Researcher: The target is the GNAT family acetyltransferase YjcF, from Gammaproteobacteria: MEISIGKSPELIEKAQAIRYQVFTVEQSIPNELDFDGLDIVAEHVLVKETNQAVATARLVINADGSSVMARVAVLEVYRGRGIAPLSLIS

The starting design is a 65-residue minibinder: MKKRIYLLDVEIIRRKKKKSIKELAEAFIEAAASSDDNAELKEAYRKAGRKLGFVVIGIRPLYEQ

Structure prediction before any mutation:
Amino acid sequence: MEISIGKSPELIEKAQAIRYQVFTVEQSIPNELDFDGLDIVAEHVLVKETNQAVATARLVINADGSSVMARVAVLEVYRGRGIAPLSLIS
Amino acid sequence: MKKRIYLLDVEIIRRKKKKSIKELAEAFIEAAASSDDNAELKEAYRKAGRKLGFVVIGIRPLYEQ
């Protein structure tokens, strides 16, 4: 399991693809509701398993130190009991 | 099959400088991967925040329906 975080166009593209699959394809949410103009300024977390991107989260950090964690999406292949806990959740 | 909704905007603040917000994102992803409904997910988010030195100060749906 590999975890990347950053603001690169490559990370944004992969994050948006996972969100499209989960929010639009699976949950029938209009794709336009997924973008609010913040992807370009946000940090994107991408989880890869066996070189396949399977999960993402988006983080926008406000100037006052507060943050919004949003757009958490996990592909079906990664859901359920196939997940090894990261050490930081124990 | 239970309804799953990942469309939650989670507003957080750092209570203590214990762990990075990146580690919180990883914990949120793990919570989403293992939770079966929104109520379970929201509680898992709040628990992960407390454990890592953050406070979840609000959870709102991305799309209000």

How does it sit?

Modeller: All structures and effects here are computed predictions, judged at the interface rather than measured. The binder's first strand pairs with the backbone of target Ser67 and Met69, and its Asp9 forms a salt bridge with target Arg71. Its first helix covers a hydrophobic surface including target Leu59, Met69 and Val74, while its loops reach target Phe23, Ile29 and Leu33.

Researcher: In the first round, is the binder mutation Phe28His likely to harm binding?

Modeller: Yes, likely very harmful. Both rings rest against target Met69 from the first helix, but histidine is more polar and probably suits that greasy neighbour less. The salt bridge to target Arg71 also disappears.

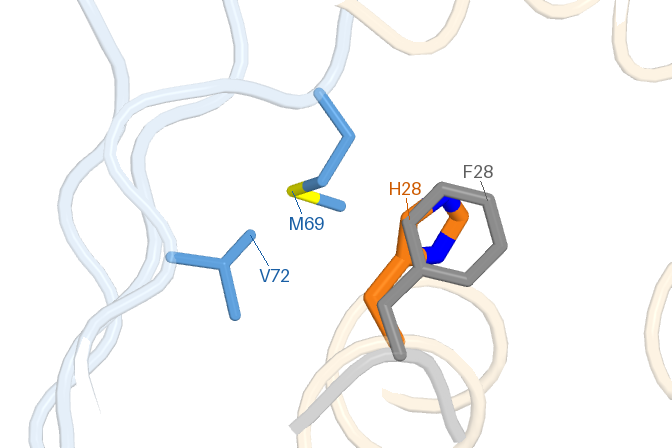
Phe28His near target Met69 and Val72, with the old side chain gray, the new one orange and target residues blue. Dashes in these pictures mark polar contacts in a single prediction; the text follows the consensus of the predictions, so the two can differ.

Researcher: Would Ile13Arg tighten or loosen the grip?

Modeller: Tighten it, the prediction says. On the strand, isoleucine lies against target Ser66, whereas arginine only grazes it and target Asp64. A positive charge near that aspartate may help, though no salt bridge appears. Arg13 enters the working design.

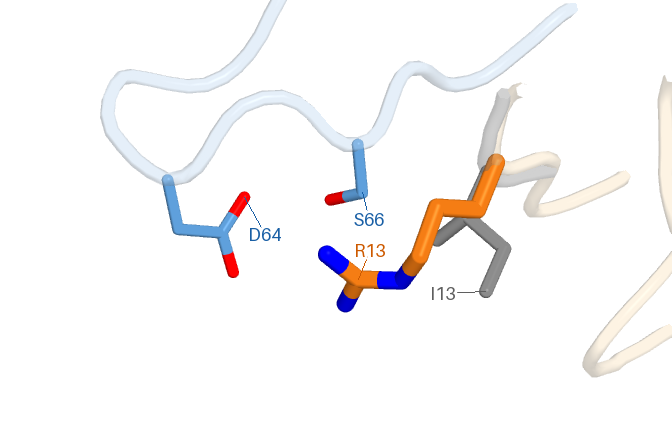
Ile13Arg beside target Asp64 and Ser66.

Researcher: Does binding survive Ala33Pro intact?

Modeller: No, predicted binding weakens sharply. Alanine nestles against target Val74, while proline meets target Arg79 instead. Proline lacks a backbone amide hydrogen and may distort this part of the helix.

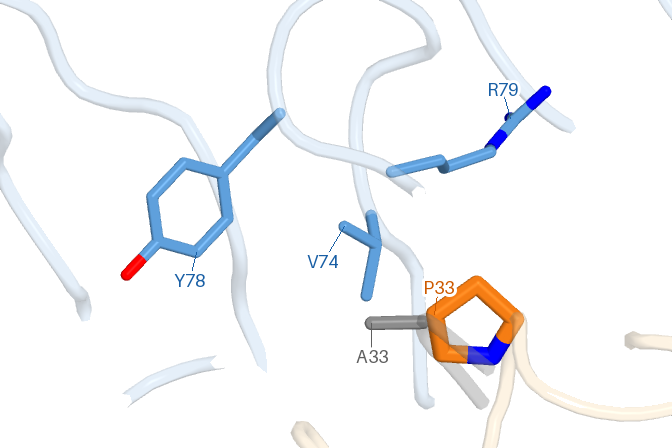
Ala33Pro near target Val74, Tyr78 and Arg79.

Researcher: Would Leu24Glu, Ala33Gly and Tyr45Phe together make it bind any differently?

Modeller: Yes, much more weakly, as modelled. Glu24 brings a charge to where leucine covered target Met69, and Gly33 bonds to the backbone of target Gly80 but has no methyl for target Val74. Phe45, in the second helix, loses a faint contact with target Val72. Lost hydrophobic packing is plausible, but no single mutation can be blamed.

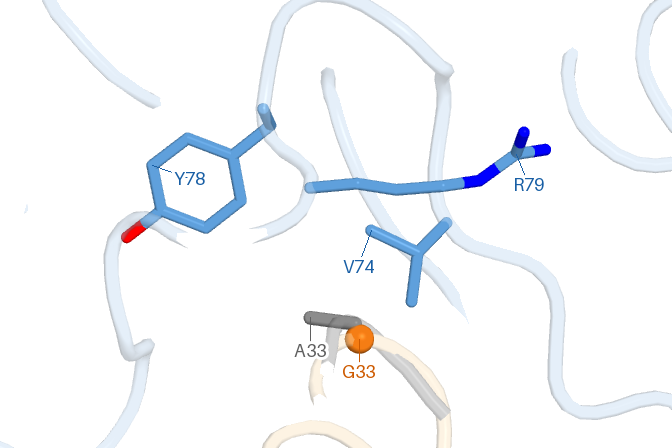
Ala33Gly near target Val74, Tyr78 and Arg79.

Researcher: How does Ile5Asn compare with the working design?

Modeller: It probably matches it. This loop position goes from no stable contact to touching target Val22, Ala73 and Val74, with hydrogen bonds to target Gln27 and Val74. The contacts don't explain why nothing is gained. Ile5 stays.

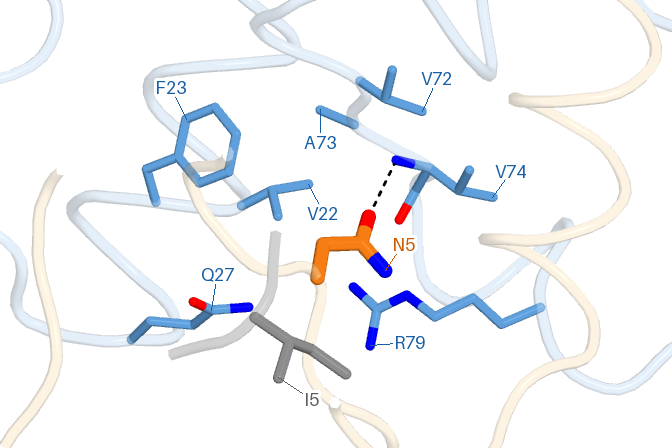
Ile5Asn near target Val22, Gln27 and Val74, with the old binder overlaid on the new pose.

Researcher: Does it bind better with Glu11Lys?

Modeller: No, predicted binding is about the same. Glutamate skims target Ser66, Ser67 and Val68 from the strand, and lysine settles against that Ser66. Neither forms a salt bridge, and Glu11 stays.

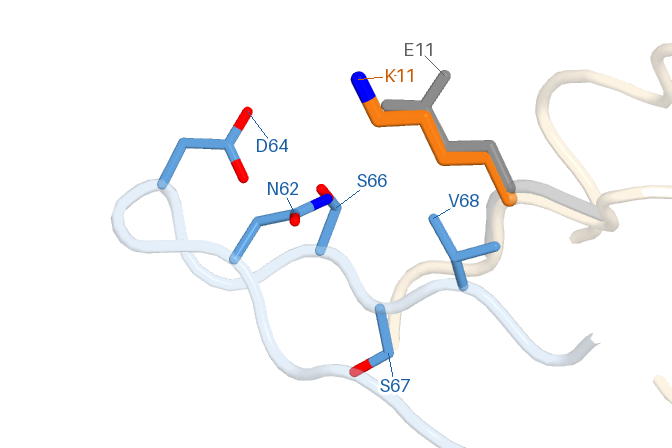
Glu11Lys beside target Ser66, Ser67 and Val68.

Researcher: Are Tyr6Pro, Asp9Glu and Lys51Arg likely to be harmful?

Modeller: No, likely beneficial, and all three join the working design. Glu9 keeps the contact with target Val68 and the bridge to target Arg71, despite approaching the like charge of target Asp36. Pro6 largely leaves target Phe23, but binder Arg4, Ile5 and Leu7 gain contacts with target Gln27, Val74 and Leu33, respectively. Position 51 stays off the interface. The loop may be better seated, though credit belongs to the set.

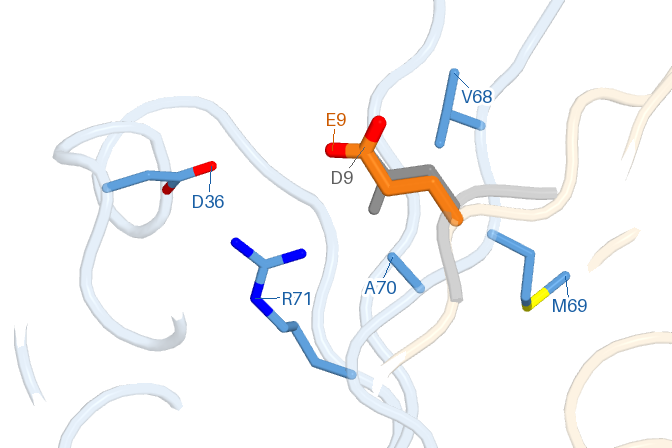
Asp9Glu among target Asp36, Val68 and Arg71.

Researcher: Would Arg4Asn, Ile21Val and Leu24Phe tighten or loosen the hold?

Modeller: Loosen it greatly, by prediction. Asn4 only brushes target Gln27, Val21 no longer reaches target Met69, and Phe24 scarcely meets that methionine. The Glu9 salt bridge goes too, so several losses may contribute.

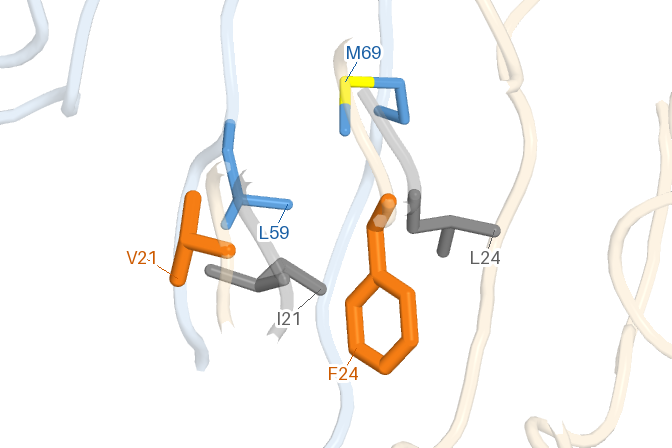
Ile21Val and Leu24Phe beside target Leu59 and Met69.

Researcher: Does binding come through Glu26Leu intact?

Modeller: Yes, it is expected to. This helix position keeps target Ile3 and loses target Leu86, so its charge seems dispensable. With no gain, Glu26 stays.

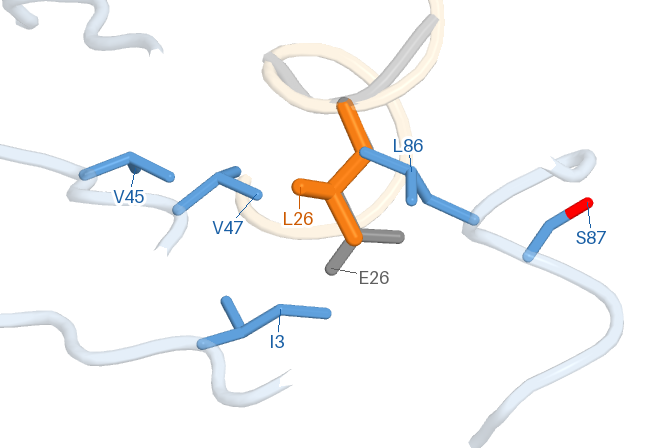
Glu26Leu near target Ile3 and Leu86.

Researcher: Would Glu9Gln, Glu11Pro and Ile12Leu change how it binds?

Modeller: Yes, it is predicted to bind far more weakly. Before, Glu9 bridges to target Arg71 and Ile12 pairs with target Ser67. Afterwards the binder cannot be placed reliably, so its contacts are unknown. Proline may disrupt the strand, and glutamine removes a charge, but neither effect is isolated.

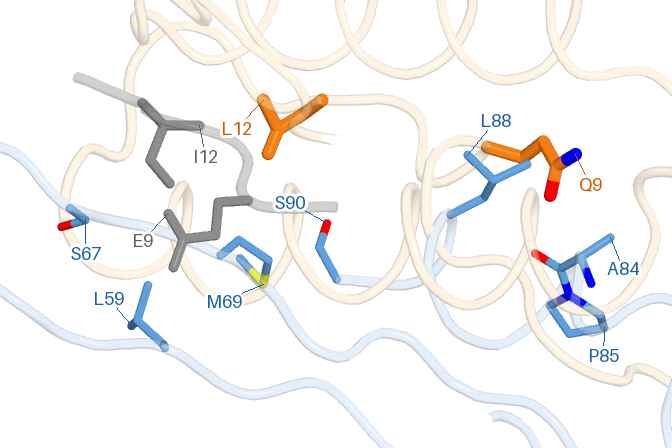
Glu9Gln and Ile12Leu with target Leu59, Ser67 and Met69, the variant overlaid on the earlier design's pose.

Researcher: How do Arg4Glu, Ile5Val and Glu26Phe fare against the working design?

Modeller: They probably underperform it. Glu4 lets go of target Gln27, and Val5 loses its backbone bond to that residue along with packing on target Val22 and Val74. Phe26 reaches target Met1, Ile3 and Val47, but the loop's losses may matter more.

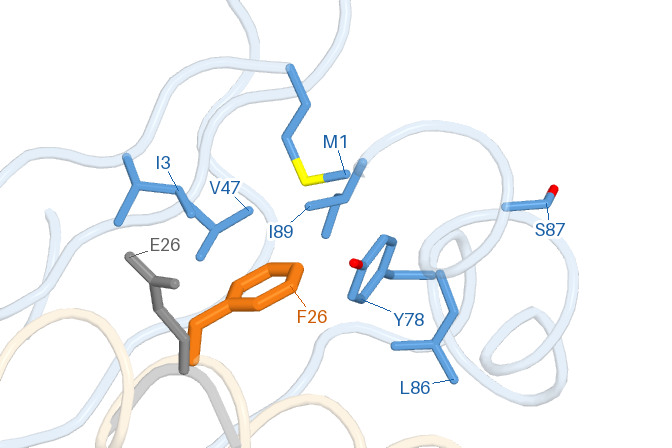
Glu26Phe near target Met1, Ile3 and Val47.

Researcher: Is binding better with Glu9Tyr?

Modeller: No, it is computed to be far worse. Tyrosine still touches target Val68, but offers target Arg71 a hydrogen bond in place of a salt bridge. That suggests the negative charge matters, though the ring's bulk could also hurt.

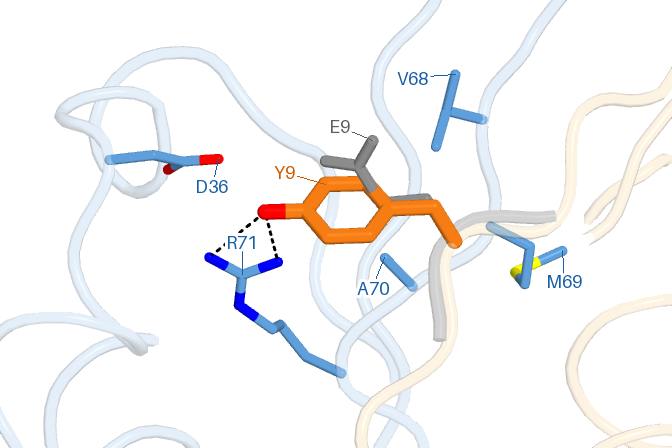
Glu9Tyr among target Asp36, Val68 and Arg71.

Researcher: Are Lys3Ser, Leu24Trp and Tyr63Lys likely to hurt?

Modeller: Yes, likely severely. Trp24 meets target Leu59 instead of Met69. In the binder's tail, Tyr63 lies against target Ile29, Pro30 and Leu33, whereas lysine only grazes the last. Position 3 remains marginal, so the other two are likelier causes.

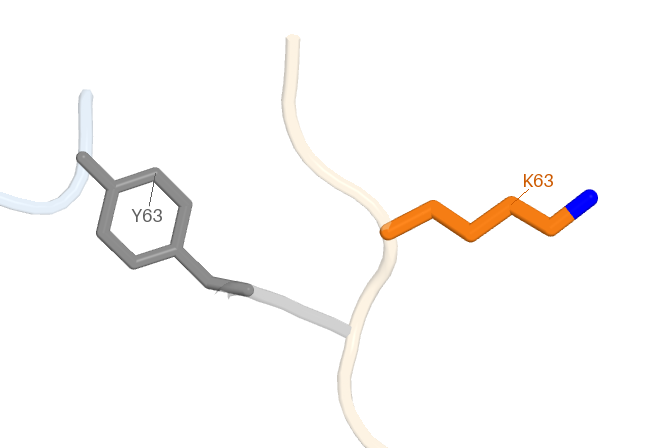
Tyr63Lys, with the old binder overlaid on the new pose and no target residue near enough to draw.

Researcher: Would Lys3Glu, Ala33Gln and Gln65Ser tighten or loosen the grip?

Modeller: Loosen it considerably, in the model. Gln33 keeps target Val74 and bonds to the backbone of target Tyr78, but loses the backbone bond to target Gly80. Positions 3 and 65 give up only faint contacts. Crowding at 33 is plausible but unproven.

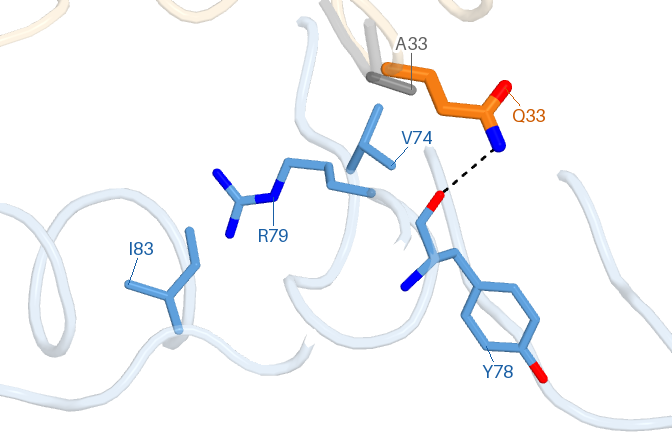
Ala33Gln near target Val74, Tyr78 and Ile83.

Researcher: How do Ile12Thr, Ile29Phe and Glu30Trp compare with the working design?

Modeller: They probably fall far short. Thr12 stays paired with target Ser67 but trades packing for a hydrogen bond. Phe29 gains target Val45 and Val47 and loses target Ile83, which Trp30 still touches. Two large rings may shift the helix, though the causes can't be separated.

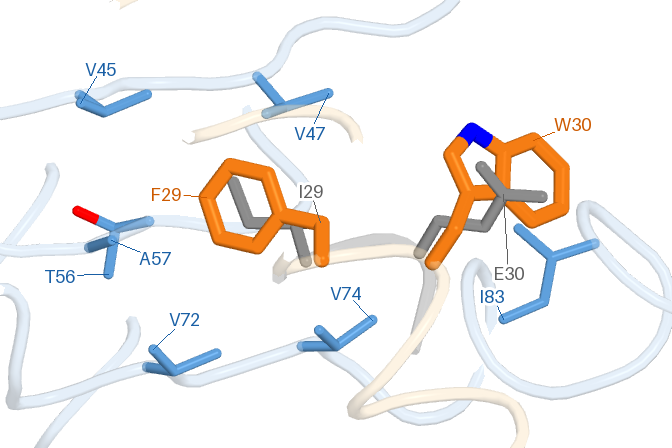
Ile29Phe and Glu30Trp near target Val45, Val47 and Ile83.

Researcher: Does it bind better with Ile21Asp?

Modeller: No, worse, by prediction. Isoleucine spans target Leu59 and Met69, while aspartate reaches only the leucine. A short, charged side chain probably suits this hydrophobic patch poorly.

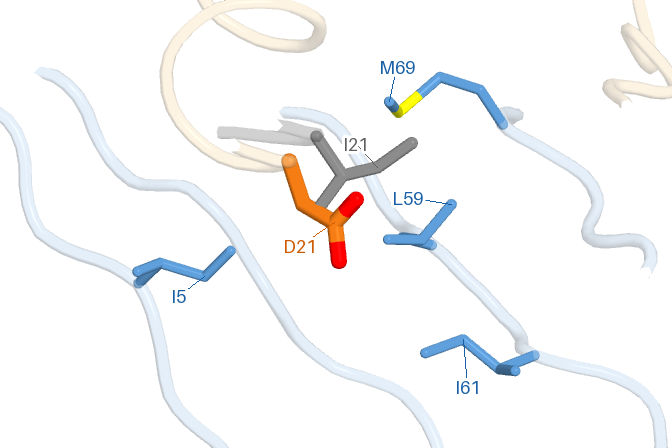
Ile21Asp beside target Leu59 and Met69.

Researcher: Is Glu11Lys likely to harm the present working design?

Modeller: Yes, likely harmful, unlike in the earlier round. Lysine again settles on target Ser66, but now binder Ile5, Leu7 and Glu9 lose target Val22, Leu33 and Val68, respectively, despite gains elsewhere. A mutation's effect apparently depends on the surrounding sequence.

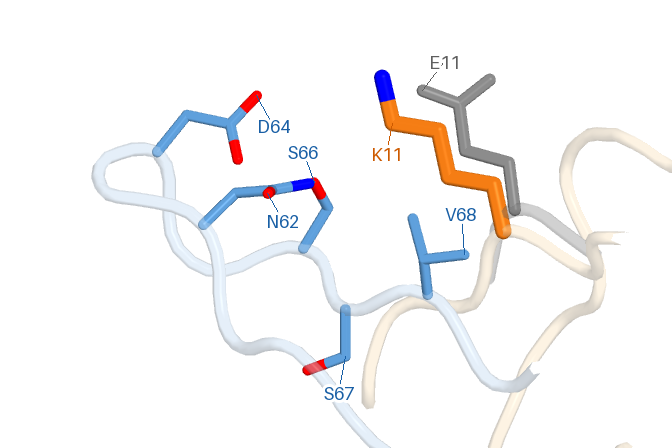
Glu11Lys near target Asp64, Ser66 and Val68.

Researcher: Would Ala27Asp tighten or loosen the hold?

Modeller: It is expected to loosen it. Neither residue at this helix position contacts the target steadily, so the contacts don't explain the result.

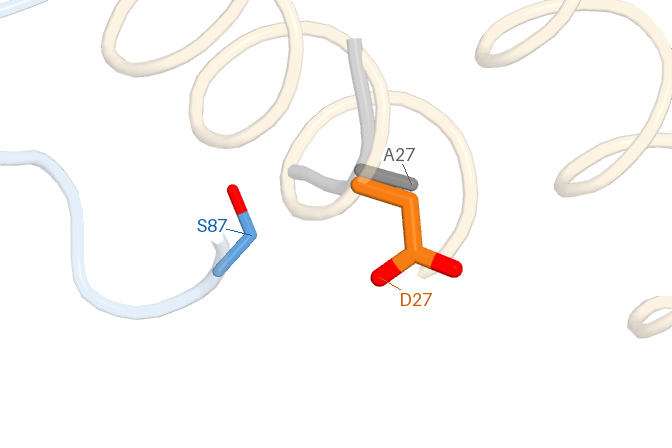
Ala27Asp with target Ser87.

Researcher: Which design is best overall?

Modeller: The one carrying Tyr6Pro, Asp9Glu, Ile13Arg and Lys51Arg, predicted to bind far better than the start: MKKRIPLLEVEIRRRKKKKSIKELAEAFIEAAASSDDNAELKEAYRKAGRRLGFVVIGIRPLYEQ

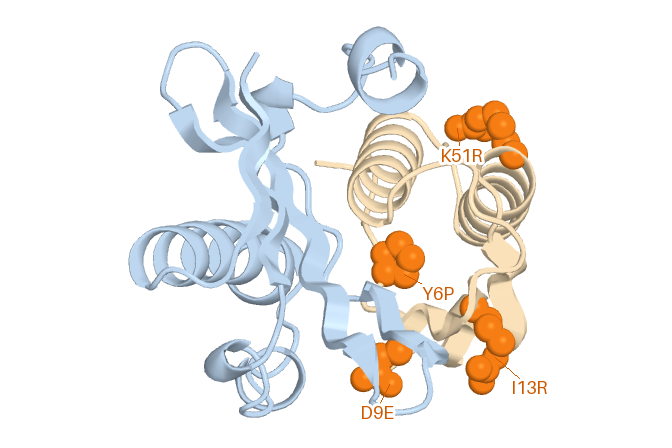
The final complex, with the target pale blue, the binder pale orange and side chains that differ from the start as orange spheres.

Researcher: What does this target want from a binder?

Modeller: The predictions favor a strand whose Val10 and Ile12 pair with target Met69 and Ser67, with an acidic residue at 9 for target Arg71 and arginine at 13. On the helix, they favor hydrophobic Ile21, Leu24 and Phe28 around target Met69, isoleucine at 29, and a small alanine at 33 beside target Val74. In the loops, Arg4 meets target Gln27, while Ile5, Leu7 and Tyr63 supply hydrophobic packing.

They disfavor polar replacements at binder positions 21 and 28, tyrosine at 9, proline at 33, aspartate at 27 and, in the final sequence, lysine at 11. Proline within the strand and large rings at 24, 29 or 30 also look risky, although that evidence comes only from combined mutations.